# Mutating a nanobody against a bacterial RNA 2',3'-cyclic phosphodiesterase

Target sequence: MRPLKEVRLFFALWPDQDVRNQVFENLKRVNLDLDQCRLVAASNIHLTLHFIGNTSIAEMKCMDVQARLVNADPFKLTLDYSGYFKKPKVLWFGCQAAPQQLFKLQRSLGQRIAQCAYEPESRPYSPHLTVARKVNRAPESTPFDPVHWAVNRFVLVESISISGEVRYEVVNSFPLPGD

Starting nanobody: QVQLQESGGGLVMTGGSLRLSCAVSGRTSSIDAIAWFRQAPGKEREFVSGMIEYIGKTYSADSVKDRFTISRDKTKNTVYLQMNSLKPEDTAVYYCAAETSGDEYLITDPSSYNYWGQGTQVTVSS

Predicted complex (target, then binder):
Amino acid sequence: MRPLKEVRLFFALWPDQDVRNQVFENLKRVNLDLDQCRLVAASNIHLTLHFIGNTSIAEMKCMDVQARLVNADPFKLTLDYSGYFKKPKVLWFGCQAAPQQLFKLQRSLGQRIAQCAYEPESRPYSPHLTVARKVNRAPESTPFDPVHWAVNRFVLVESISISGEVRYEVVNSFPLPGD
Amino acid sequence: QVQLQESGGGLVMTGGSLRLSCAVSGRTSSIDAIAWFRQAPGKEREFVSGMIEYIGKTYSADSVKDRFTISRDKTKNTVYLQMNSLKPEDTAVYYCAAETSGDEYLITDPSSYNYWGQGTQVTVSS
């Protein structure tokens, strides 16, 4: 029997407008070849925790239940680094030294959702916020003003493809309980 | 839903100037980029000049970069194309377009734009 519906999912930190505006102030300074690169839409910038991919509605419900059981403290995330992945040709913003709380959250979430039909990536987690793709050469270094991000929740996002167009929709939000 | 309406086209002599306007209405806060494209008879639609809203950067095609300037008046929700030193090869229907969908876009690619105006004719005579 074929599934009635499949969904394409990922877990992420989703910036509010203030965080997005700080990201944009840094992006303004980067000299990009605008006739070649593809910019990530302003409303779609995010920091991925786990990429799930295509899965079933039943597994989405499993992951929702398990994600609600994650017990991690709120923390501050400061983006202070502009990086470039040469092989995928991606410009990204991130941390020179990411806080341990981010790695704890990502690991905790991975352990929870591994009880669903999801196998966490075995490679080390490399937190980054992608701002542009198809960046054919590394941009010249420019000053980076720190982006201050108070992390008090994470989200489950559905990637929806309609008539060849992709958009992201936050389907659930998971607050981080304080101590 | 974004709506775009061009105006300001017309007949002008070689060397003259014209300013096109694109009135933007609807969910304007969802717009990541606005651009002008043009299409001459028998040719494909080509990129002219564009603006990335949230970082305030502009980009113009090489054939027009020293003659055409894109700008925006946020108080009137209007985007302009100032066209100077016009040449007969600038004769075309000019379209305003907006990008509001998808997870990424290329400013020069017409397939990145999901809202289009109806066009305004620019004719440059010798």
């Amino acid at each position: 029997m074929r599934p009635l519906k499949e969904v394409r999912l990922f877990f992420a930190l989703w910036p509010d407008q203030d965080v997005r505006n700080q990201v944009f102030e840094n992006l303004k300074r980067v000299n990009l070849d605008l006739d070649q690169c593809r910019l990530v839409a302003a409303s779609n910038i995010h920091l991925t925790l786990h990429f799930i991919g295509n899965t079933s509605i039943a597994e989405m419900k499993c992951m929702d239940v398990q994600a609600r059981l994650v017990n991690a403290d709120p923390f501050k995330l400061t983006l202070d680094y502009s990086g470039y992945f040469k092989k995928p040709k991606v410009l990204w913003f991130g941390c020179q030294a990411a806080p341990q709380q981010l790695f704890k959250l990502q690991r905790s979430l991975g352990q929870r959702i591994a009880q669903c039909a999801y196998e966490p990536e075995s490679r080390p987690y490399s937190p980054h916020l992608t701002v542009a793709r198809k960046v054919n050469r590394a941009p010249e270094s420019t000053p980076f003003d720190p982006v201050h991000w108070a992390v008090n929740r994470f989200v489950l996002v559905e990637s929806i493809s309609i008539s060849g167009e992709v958009r992201y929709e936050v389907v659930n939000s998971f607050p981080l309980p304080g101590d | 839903q974004v709506q775009l309406q061009e105006s300001g086209g017309g007949l002008v002599m070689t060397g003259g100037s014209l300013r096109l306007s694109c009135a933007v209405s609807g969910r304007t806060s969802s717009i990541d980029a606005i651009a002008w494209f043009r299409q001459a008879p028998g040719k494909e639609r080509e990129f002219v000049s564009g603006m990335i809203e949230y970082i305030g950067k502009t980009y113009s095609a090489d054939s027009v970069k020293d003659r055409f300037t894109i700008s925006r008046d946020k108080t009137k929700n209007t985007v302009y194309l100032q066209m100077n030193s016009l040449k007969p090869e600038d004769t075309a229907v000019y379209y305003c377009a907006a990008e509001t969908s998808g997870d990424e876009y290329l400013i020069t690619d017409p397939s990145s734009y999901n809202y289009w105006g109806q066009g305004t004719q620019v004719t440059v005579s010798s």

The site spans the target's helix, loop and strand residues between Phe24 and Asn44, plus Arg133, Lys134, Glu165, Val166 and Tyr168. The binder reaches it with all three complementarity-determining regions (CDRs), and is numbered sequentially, not by an antibody scheme.

Every structure and effect on binding here is computed, not measured. Each round mutates the incumbent, the best binder so far, and is judged against it.

## Round 1

Does p.Asp103Asn + p.Tyr105Phe hurt or help binding?

Result: It is predicted to hurt greatly. These CDR3 residues originally pair backbones with the target, Asp103 at Ala41 and Val166, and Tyr105 at Leu39. The variant cannot be placed reliably, so contacts cannot explain the loss.

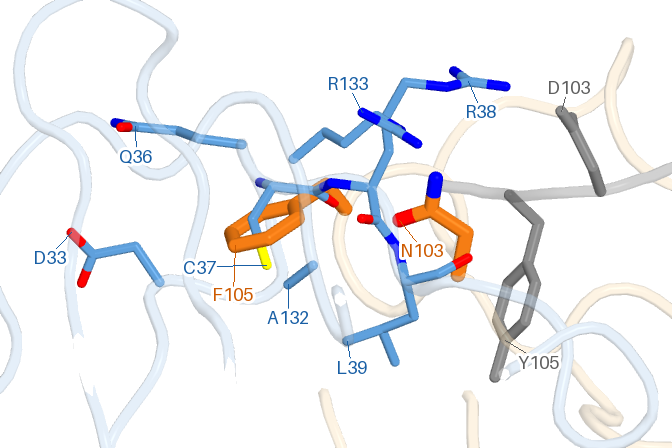
p.Asp103Asn + p.Tyr105Phe laid onto the earlier pose near target Arg38 and Leu39, with old side chains gray, new ones orange and target residues blue. Dashes in these pictures mark polar contacts in a single prediction; a bond that most other predictions lack is treated as absent in the text.

## Round 2

How would binding shift with p.Leu106Arg + p.Ser112Asp?

Result: It would probably strengthen, and this becomes the incumbent. In CDR3, Asp112 forms a salt bridge with target Arg38, which serine only grazed. Arg106 keeps leucine's contact with target Asp35 and Gln36 and adds a hydrogen bond to the latter's backbone. These gains may outweigh placing its positive charge near target Arg38 and Lys134.

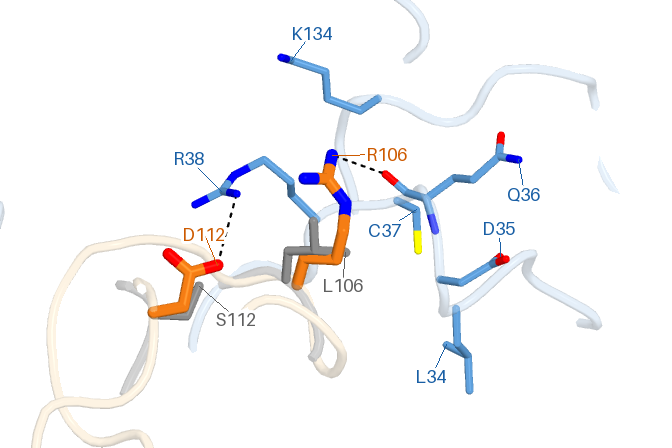
p.Leu106Arg + p.Ser112Asp beside target Gln36, Arg38 and Lys134.

## Round 3

Does p.Ile55Leu + p.Arg106Tyr make a better or a worse binder?

Result: A far worse one, by prediction. CDR2's Leu55 touches target Phe24, Leu27 and Lys28, as isoleucine did. Tyr106 lies against target Gln36, Cys37 and Arg38, giving up arginine's hydrogen bond and Asp35 contact. A rigid ring may fit poorly here, though Leu55 could share the blame.

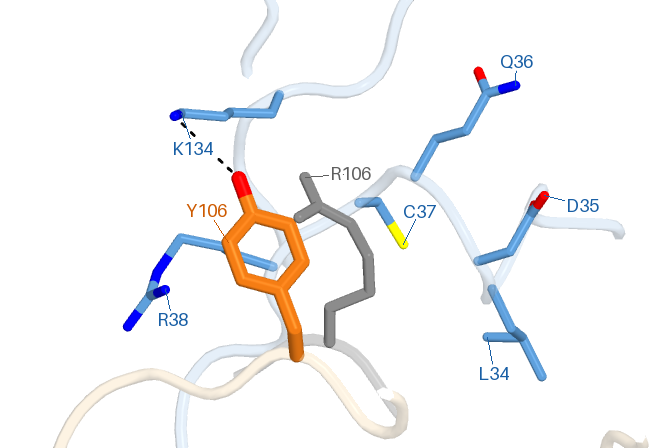
p.Arg106Tyr beside target Gln36, Cys37 and Arg38.

## Round 4

Is binding gained or reduced with p.Asp103Trp + p.Tyr105Ile?

Result: Reduced, in the model. Trp103 spreads over target Glu165, Val166 and Arg167 and gains a hydrogen bond to Asn44, but loses the backbone pairing with Val166. Ile105 keeps its backbone bond to target Leu39 without resting against it. Both may loosen CDR3's fit.

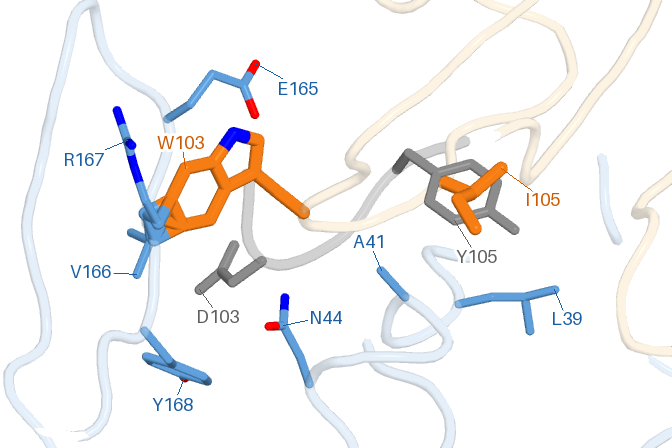
p.Asp103Trp + p.Tyr105Ile near target Leu39, Val166 and Arg167.

## Round 5

Is p.Tyr105Phe + p.Arg106Lys likely to hurt the interaction?

Result: No, it probably stays about the same, and the incumbent stands. Phe105 reproduces tyrosine's contacts with target Leu39, so the hydroxyl looks dispensable. Lys106 retains only the contact with target Gln36, suggesting that arginine's hydrogen bond is optional.

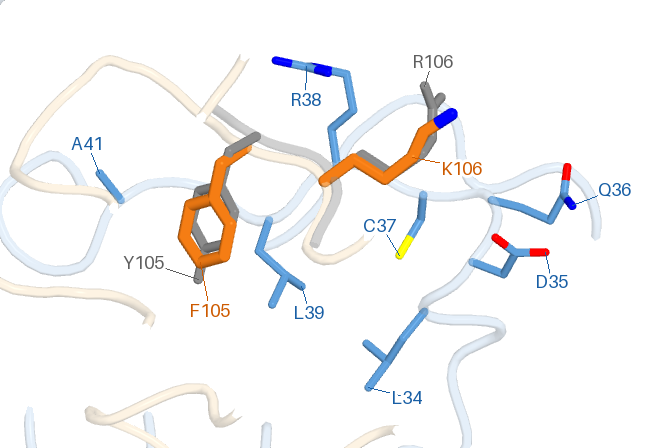
p.Tyr105Phe + p.Arg106Lys near target Gln36 and Leu39.

## Round 6

Say whether p.Tyr59Arg + p.Tyr105Leu hurts or helps binding.

Result: It hurts badly, according to the prediction. In CDR2, Arg59 still touches target Leu34 and swaps tyrosine's packing on Asp35 for a salt bridge. Leu105, like isoleucine, stops nestling against target Leu39, and binder Ile52 loses target Leu34. The new charge pair apparently cannot repay the lost packing.

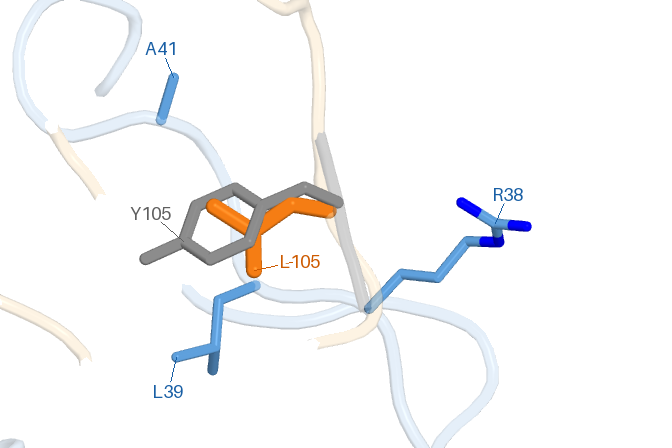
p.Tyr105Leu beside target Arg38, Leu39 and Ala41.

## Round 7

What would p.Asp32Ser + p.Tyr54Val do to binding?

Result: It would likely weaken sharply. In CDR1, Ser32 loses aspartate's hydrogen bond to the target's Ala42 backbone and only brushes Ala41. In CDR2, Val54 keeps target Phe24 but loses Ala42 and the bond to Val40's backbone. Both side chains seem too short.

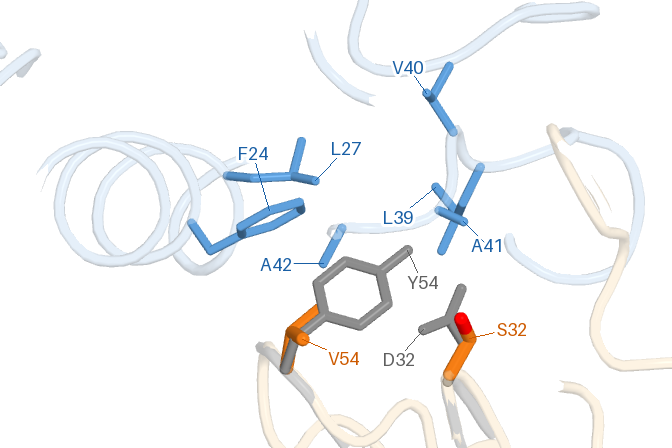
p.Asp32Ser + p.Tyr54Val near target Phe24, Val40, Ala41 and Ala42.

## Round 8

Is the binder better or worse with p.Thr100Ser + p.Tyr105Leu?

Result: It is predicted to be worse. CDR3 position 100 has no lasting target contact with either residue. Leu105 again loses the packing against target Leu39, while binder Asp103 and Glu104 lose backbone hydrogen bonds to target Val166 and Arg38. A ring at 105 may help seat this whole stretch.

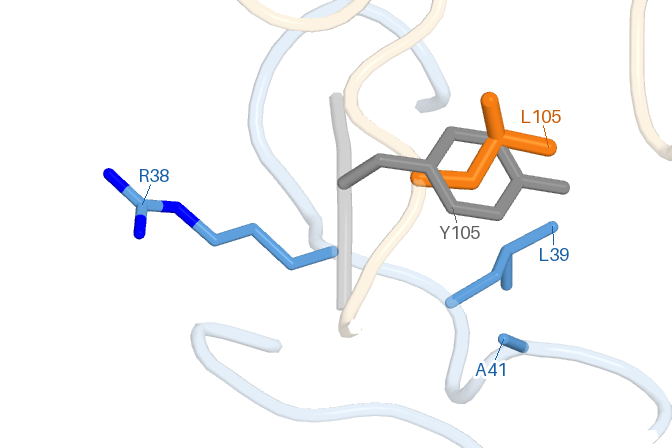
p.Tyr105Leu near target Leu39 and Ala41.

## Round 9

Does binding rise or fall with p.Ile52Pro + p.Arg106Thr?

Result: Computed binding falls steeply. CDR2's Pro52 keeps target Leu39 but loses Leu34, and binder Ile55 slips off target Phe24. Thr106 hydrogen-bonds to target Cys37 and Arg38, leaving Asp35 and Gln36. Proline may distort CDR2, or threonine may lack reach.

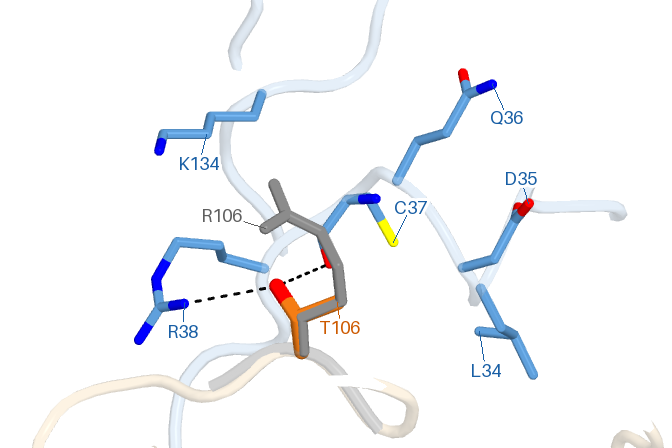
p.Arg106Thr beside target Cys37 and Arg38.

## Round 10

Would you expect p.Ser101Arg + p.Arg106Gln to harm the interaction?

Result: No, it probably changes little, so the incumbent stays. CDR3's Arg101 leans on target Glu165, replacing serine's hydrogen bond without forming a salt bridge. Gln106 still lies along target Asp35 and Gln36, bonding to Asp35's backbone. Position 106 apparently needs no positive charge.

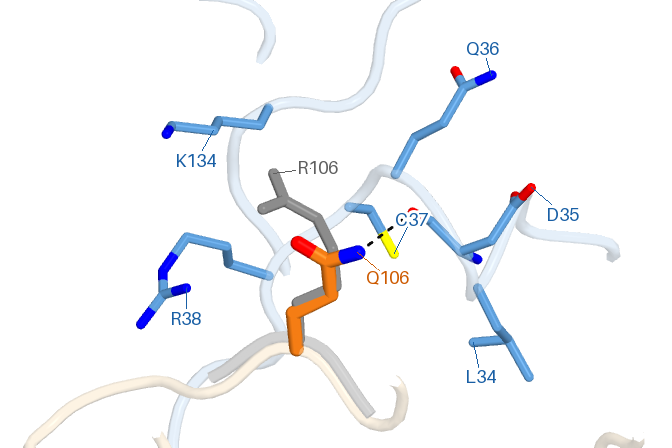
p.Arg106Gln beside target Asp35 and Gln36.

## Round 11

Does p.Tyr105Phe + p.Pro110Arg help or hurt binding?

Result: It is predicted to help, and both mutations enter the incumbent. Phe105 preserves the contacts with target Leu39, and CDR3 position 110 has no persistent target contact before or after. However, binder Asp109 gains a salt bridge with target Arg38, and binder Tyr59 regains a hydrogen bond to target Asp35. Replacing proline may let the loop settle differently, though neither mutation is tested alone.

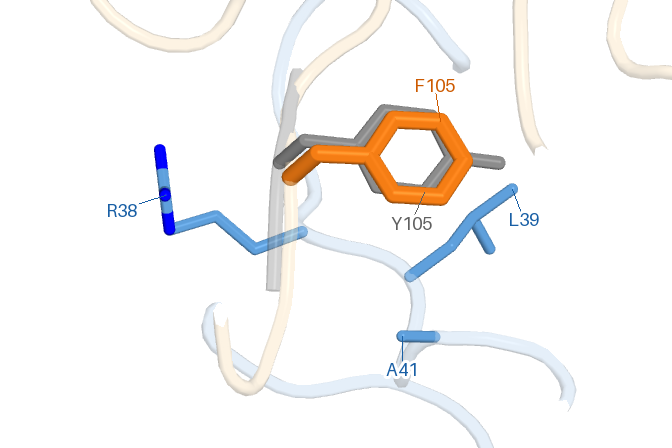
p.Tyr105Phe beside target Arg38 and Leu39.

## Round 12

How would binding respond to p.Asp32Trp + p.Tyr59His?

Result: It would likely weaken. Trp32 covers target Ala41 and Ala42 but loses the hydrogen bond to Ala42's backbone. His59 keeps tyrosine's packing on target Leu34 and Asp35, without the bond to Asp35. Ring contacts seem a poor substitute for these polar links.

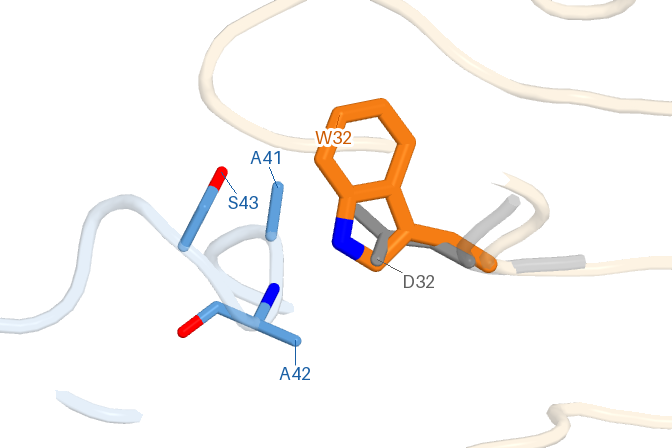
p.Asp32Trp near target Ala41, Ala42 and Ser43.

## Round 13

Does p.Ile52Val + p.Ile107Leu give a better or a worse binder?

Result: A better one, as modelled, and it becomes the incumbent. Val52 keeps target Leu39 and releases Leu34, which CDR3's Leu107 touches as isoleucine did. Binder Thr108 gains a hydrogen bond to the target's Asp35 backbone, while binder Asp109 loses its salt bridge. A subtle hydrophobic refit is plausible, but the contacts do not clearly explain the gain.

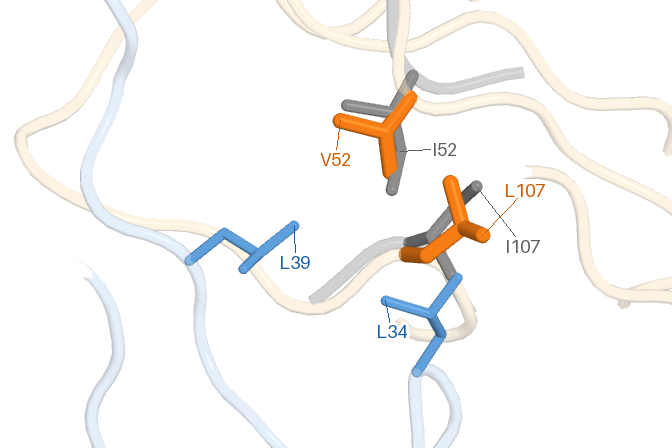
p.Ile52Val + p.Ile107Leu beside target Leu34 and Leu39.

## Round 14

Is binding gained or lost with p.Leu107Arg + p.Ser111Gly?

Result: Much is predicted to be lost. The model finds no dependable docking position, so the new contacts are unknown. Arginine puts a charge where leucine met the target's hydrophobic Leu34, a plausible cause. Ser111 had no stable target contact, but glycine could slacken CDR3.

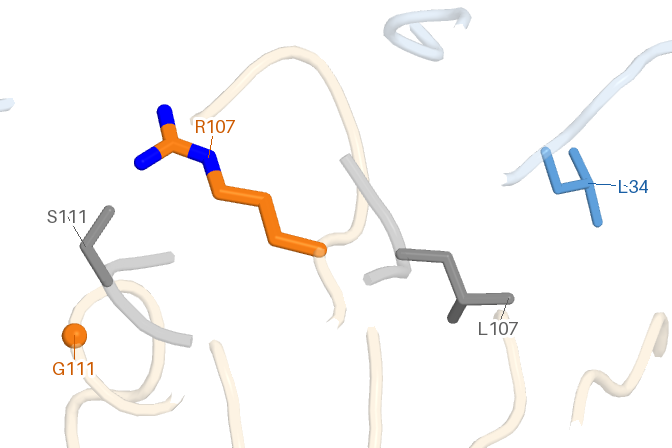
p.Leu107Arg + p.Ser111Gly near target Leu34.

## Round 15

Is p.Tyr54Phe + p.Asp112Ser likely to damage the interaction?

Result: No, it probably stays comparable, and the incumbent remains. Phe54 keeps target Phe24 and Ala42 without the bond to Val40, suggesting that the ring matters more than the hydroxyl. Ser112 gives up the salt bridge with target Arg38, but binder Asp109 forms one, perhaps compensating.

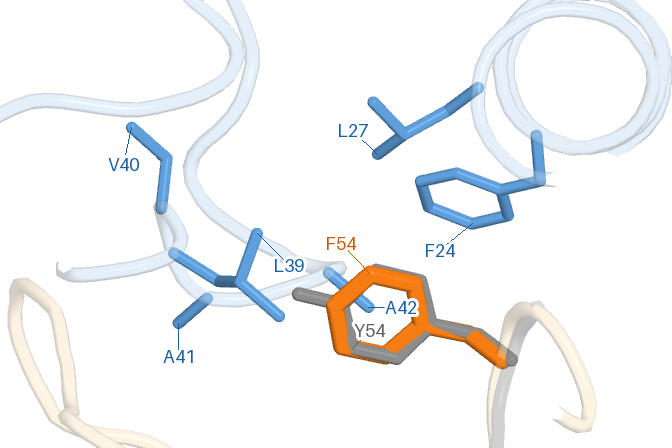
p.Tyr54Phe near target Phe24, Val40 and Ala42.

## Round 16

Say whether p.Thr108Arg + p.Ser111Tyr helps or hurts binding.

Result: It is expected to hurt considerably. CDR3's Arg108 keeps threonine's contacts with target Asp35 and adds a salt bridge, while Tyr111 stays clear of the target. Binder Arg106 shifts its hydrogen bond from target Gln36 to Asp35, and binder Asp32 loses its bond to target Ala42. The added bulk may unsettle the fit.

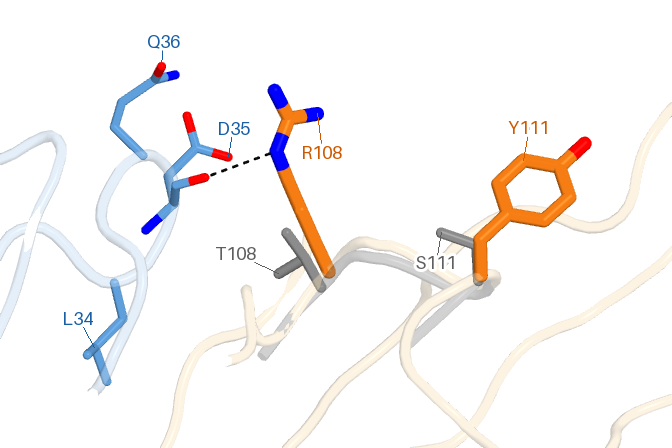
p.Thr108Arg + p.Ser111Tyr near target Asp35 and Gln36.

## Round 17

How would binding change with p.Ser101Val + p.Leu107Lys?

Result: It would likely weaken greatly. Again, no trustworthy complex emerges. Ser101 only skimmed target Glu165, whereas Leu107 rested on target Leu34. This second loss with a positive residue at 107 suggests that the spot needs a hydrophobic one, although Val101 may contribute.

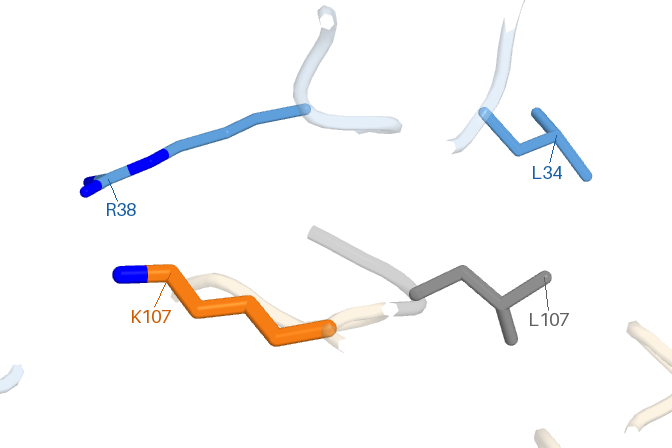
p.Leu107Lys near target Leu34 and Arg38.

## Round 18

Does p.Gly102Val + p.Asp103Met leave the binder better or worse?

Result: Neither; predicted binding is comparable, and the incumbent holds. CDR3's Val102 touches target Arg167, and Met103 takes over glycine's backbone bond to target Asn44. Met103 keeps aspartate's pairing with target Ala41 and its packing on Val166 and Tyr168, though not the Val166 pairing. Charge at 103 thus seems unnecessary here, leaving round 1 unexplained.

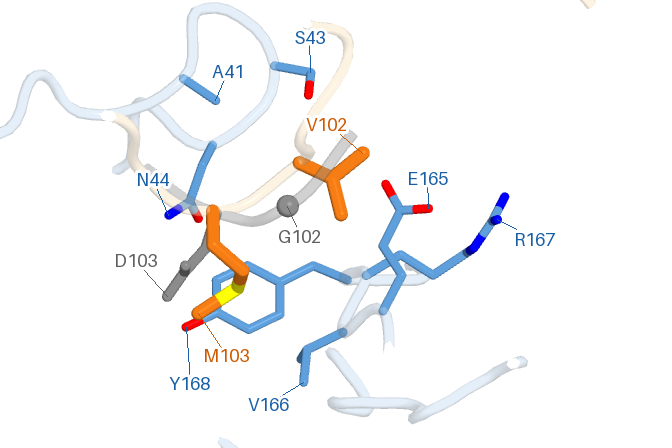
p.Gly102Val + p.Asp103Met near target Asn44, Val166, Arg167 and Tyr168.

## What this target wants

The best design comes from round 13 and carries p.Ile52Val + p.Tyr105Phe + p.Leu106Arg + p.Ile107Leu + p.Pro110Arg + p.Ser112Asp. It is predicted to bind far better than the start, with a confidently modelled interface.

Final nanobody: QVQLQESGGGLVMTGGSLRLSCAVSGRTSSIDAIAWFRQAPGKEREFVSGMVEYIGKTYSADSVKDRFTISRDKTKNTVYLQMNSLKPEDTAVYYCAAETSGDEFRLTDRSDYNYWGQGTQVTVSS

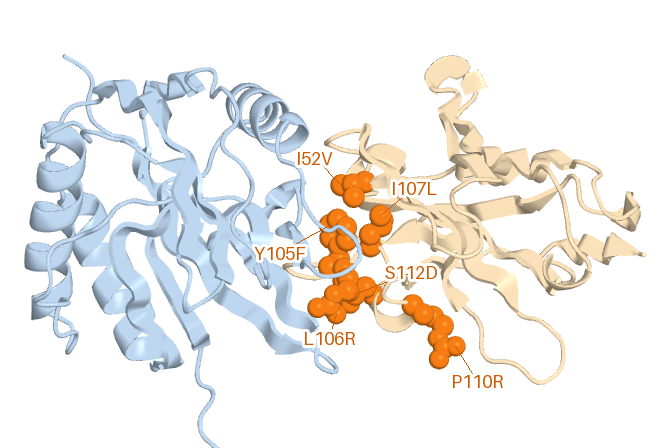
The final complex, with the target pale blue, the binder pale orange and side chains that differ from the start as orange spheres.

Because mutations come in pairs, single-position preferences remain inferences. The predictions favor a CDR3 whose residues 103 and 105 pair backbones with target Ala41 and Leu39. They favor an aromatic ring at 105, a hydrophobic side chain at 107 against target Leu34, and a flexible polar one at 106 along target Gln36. Binder Glu104 and a second acid, at 112 or 109, suit the target's positive Arg38.

In CDR2, the predictions favor valine or isoleucine at 52 against target Leu39, a ring at 54 and isoleucine at 55 against target Phe24, and tyrosine at 59 beside target Asp35. In CDR1, they favor aspartate at 32 for the target's Ala42 backbone.

They disfavor designs with positive charge at binder position 107, aliphatic residues at 105, proline at 52, valine at 54, or tyrosine or threonine at 106. Avoid trading the existing fit for an extra salt bridge: both designs that gain one to target Asp35, through Arg59 or Arg108, are predicted to bind far worse.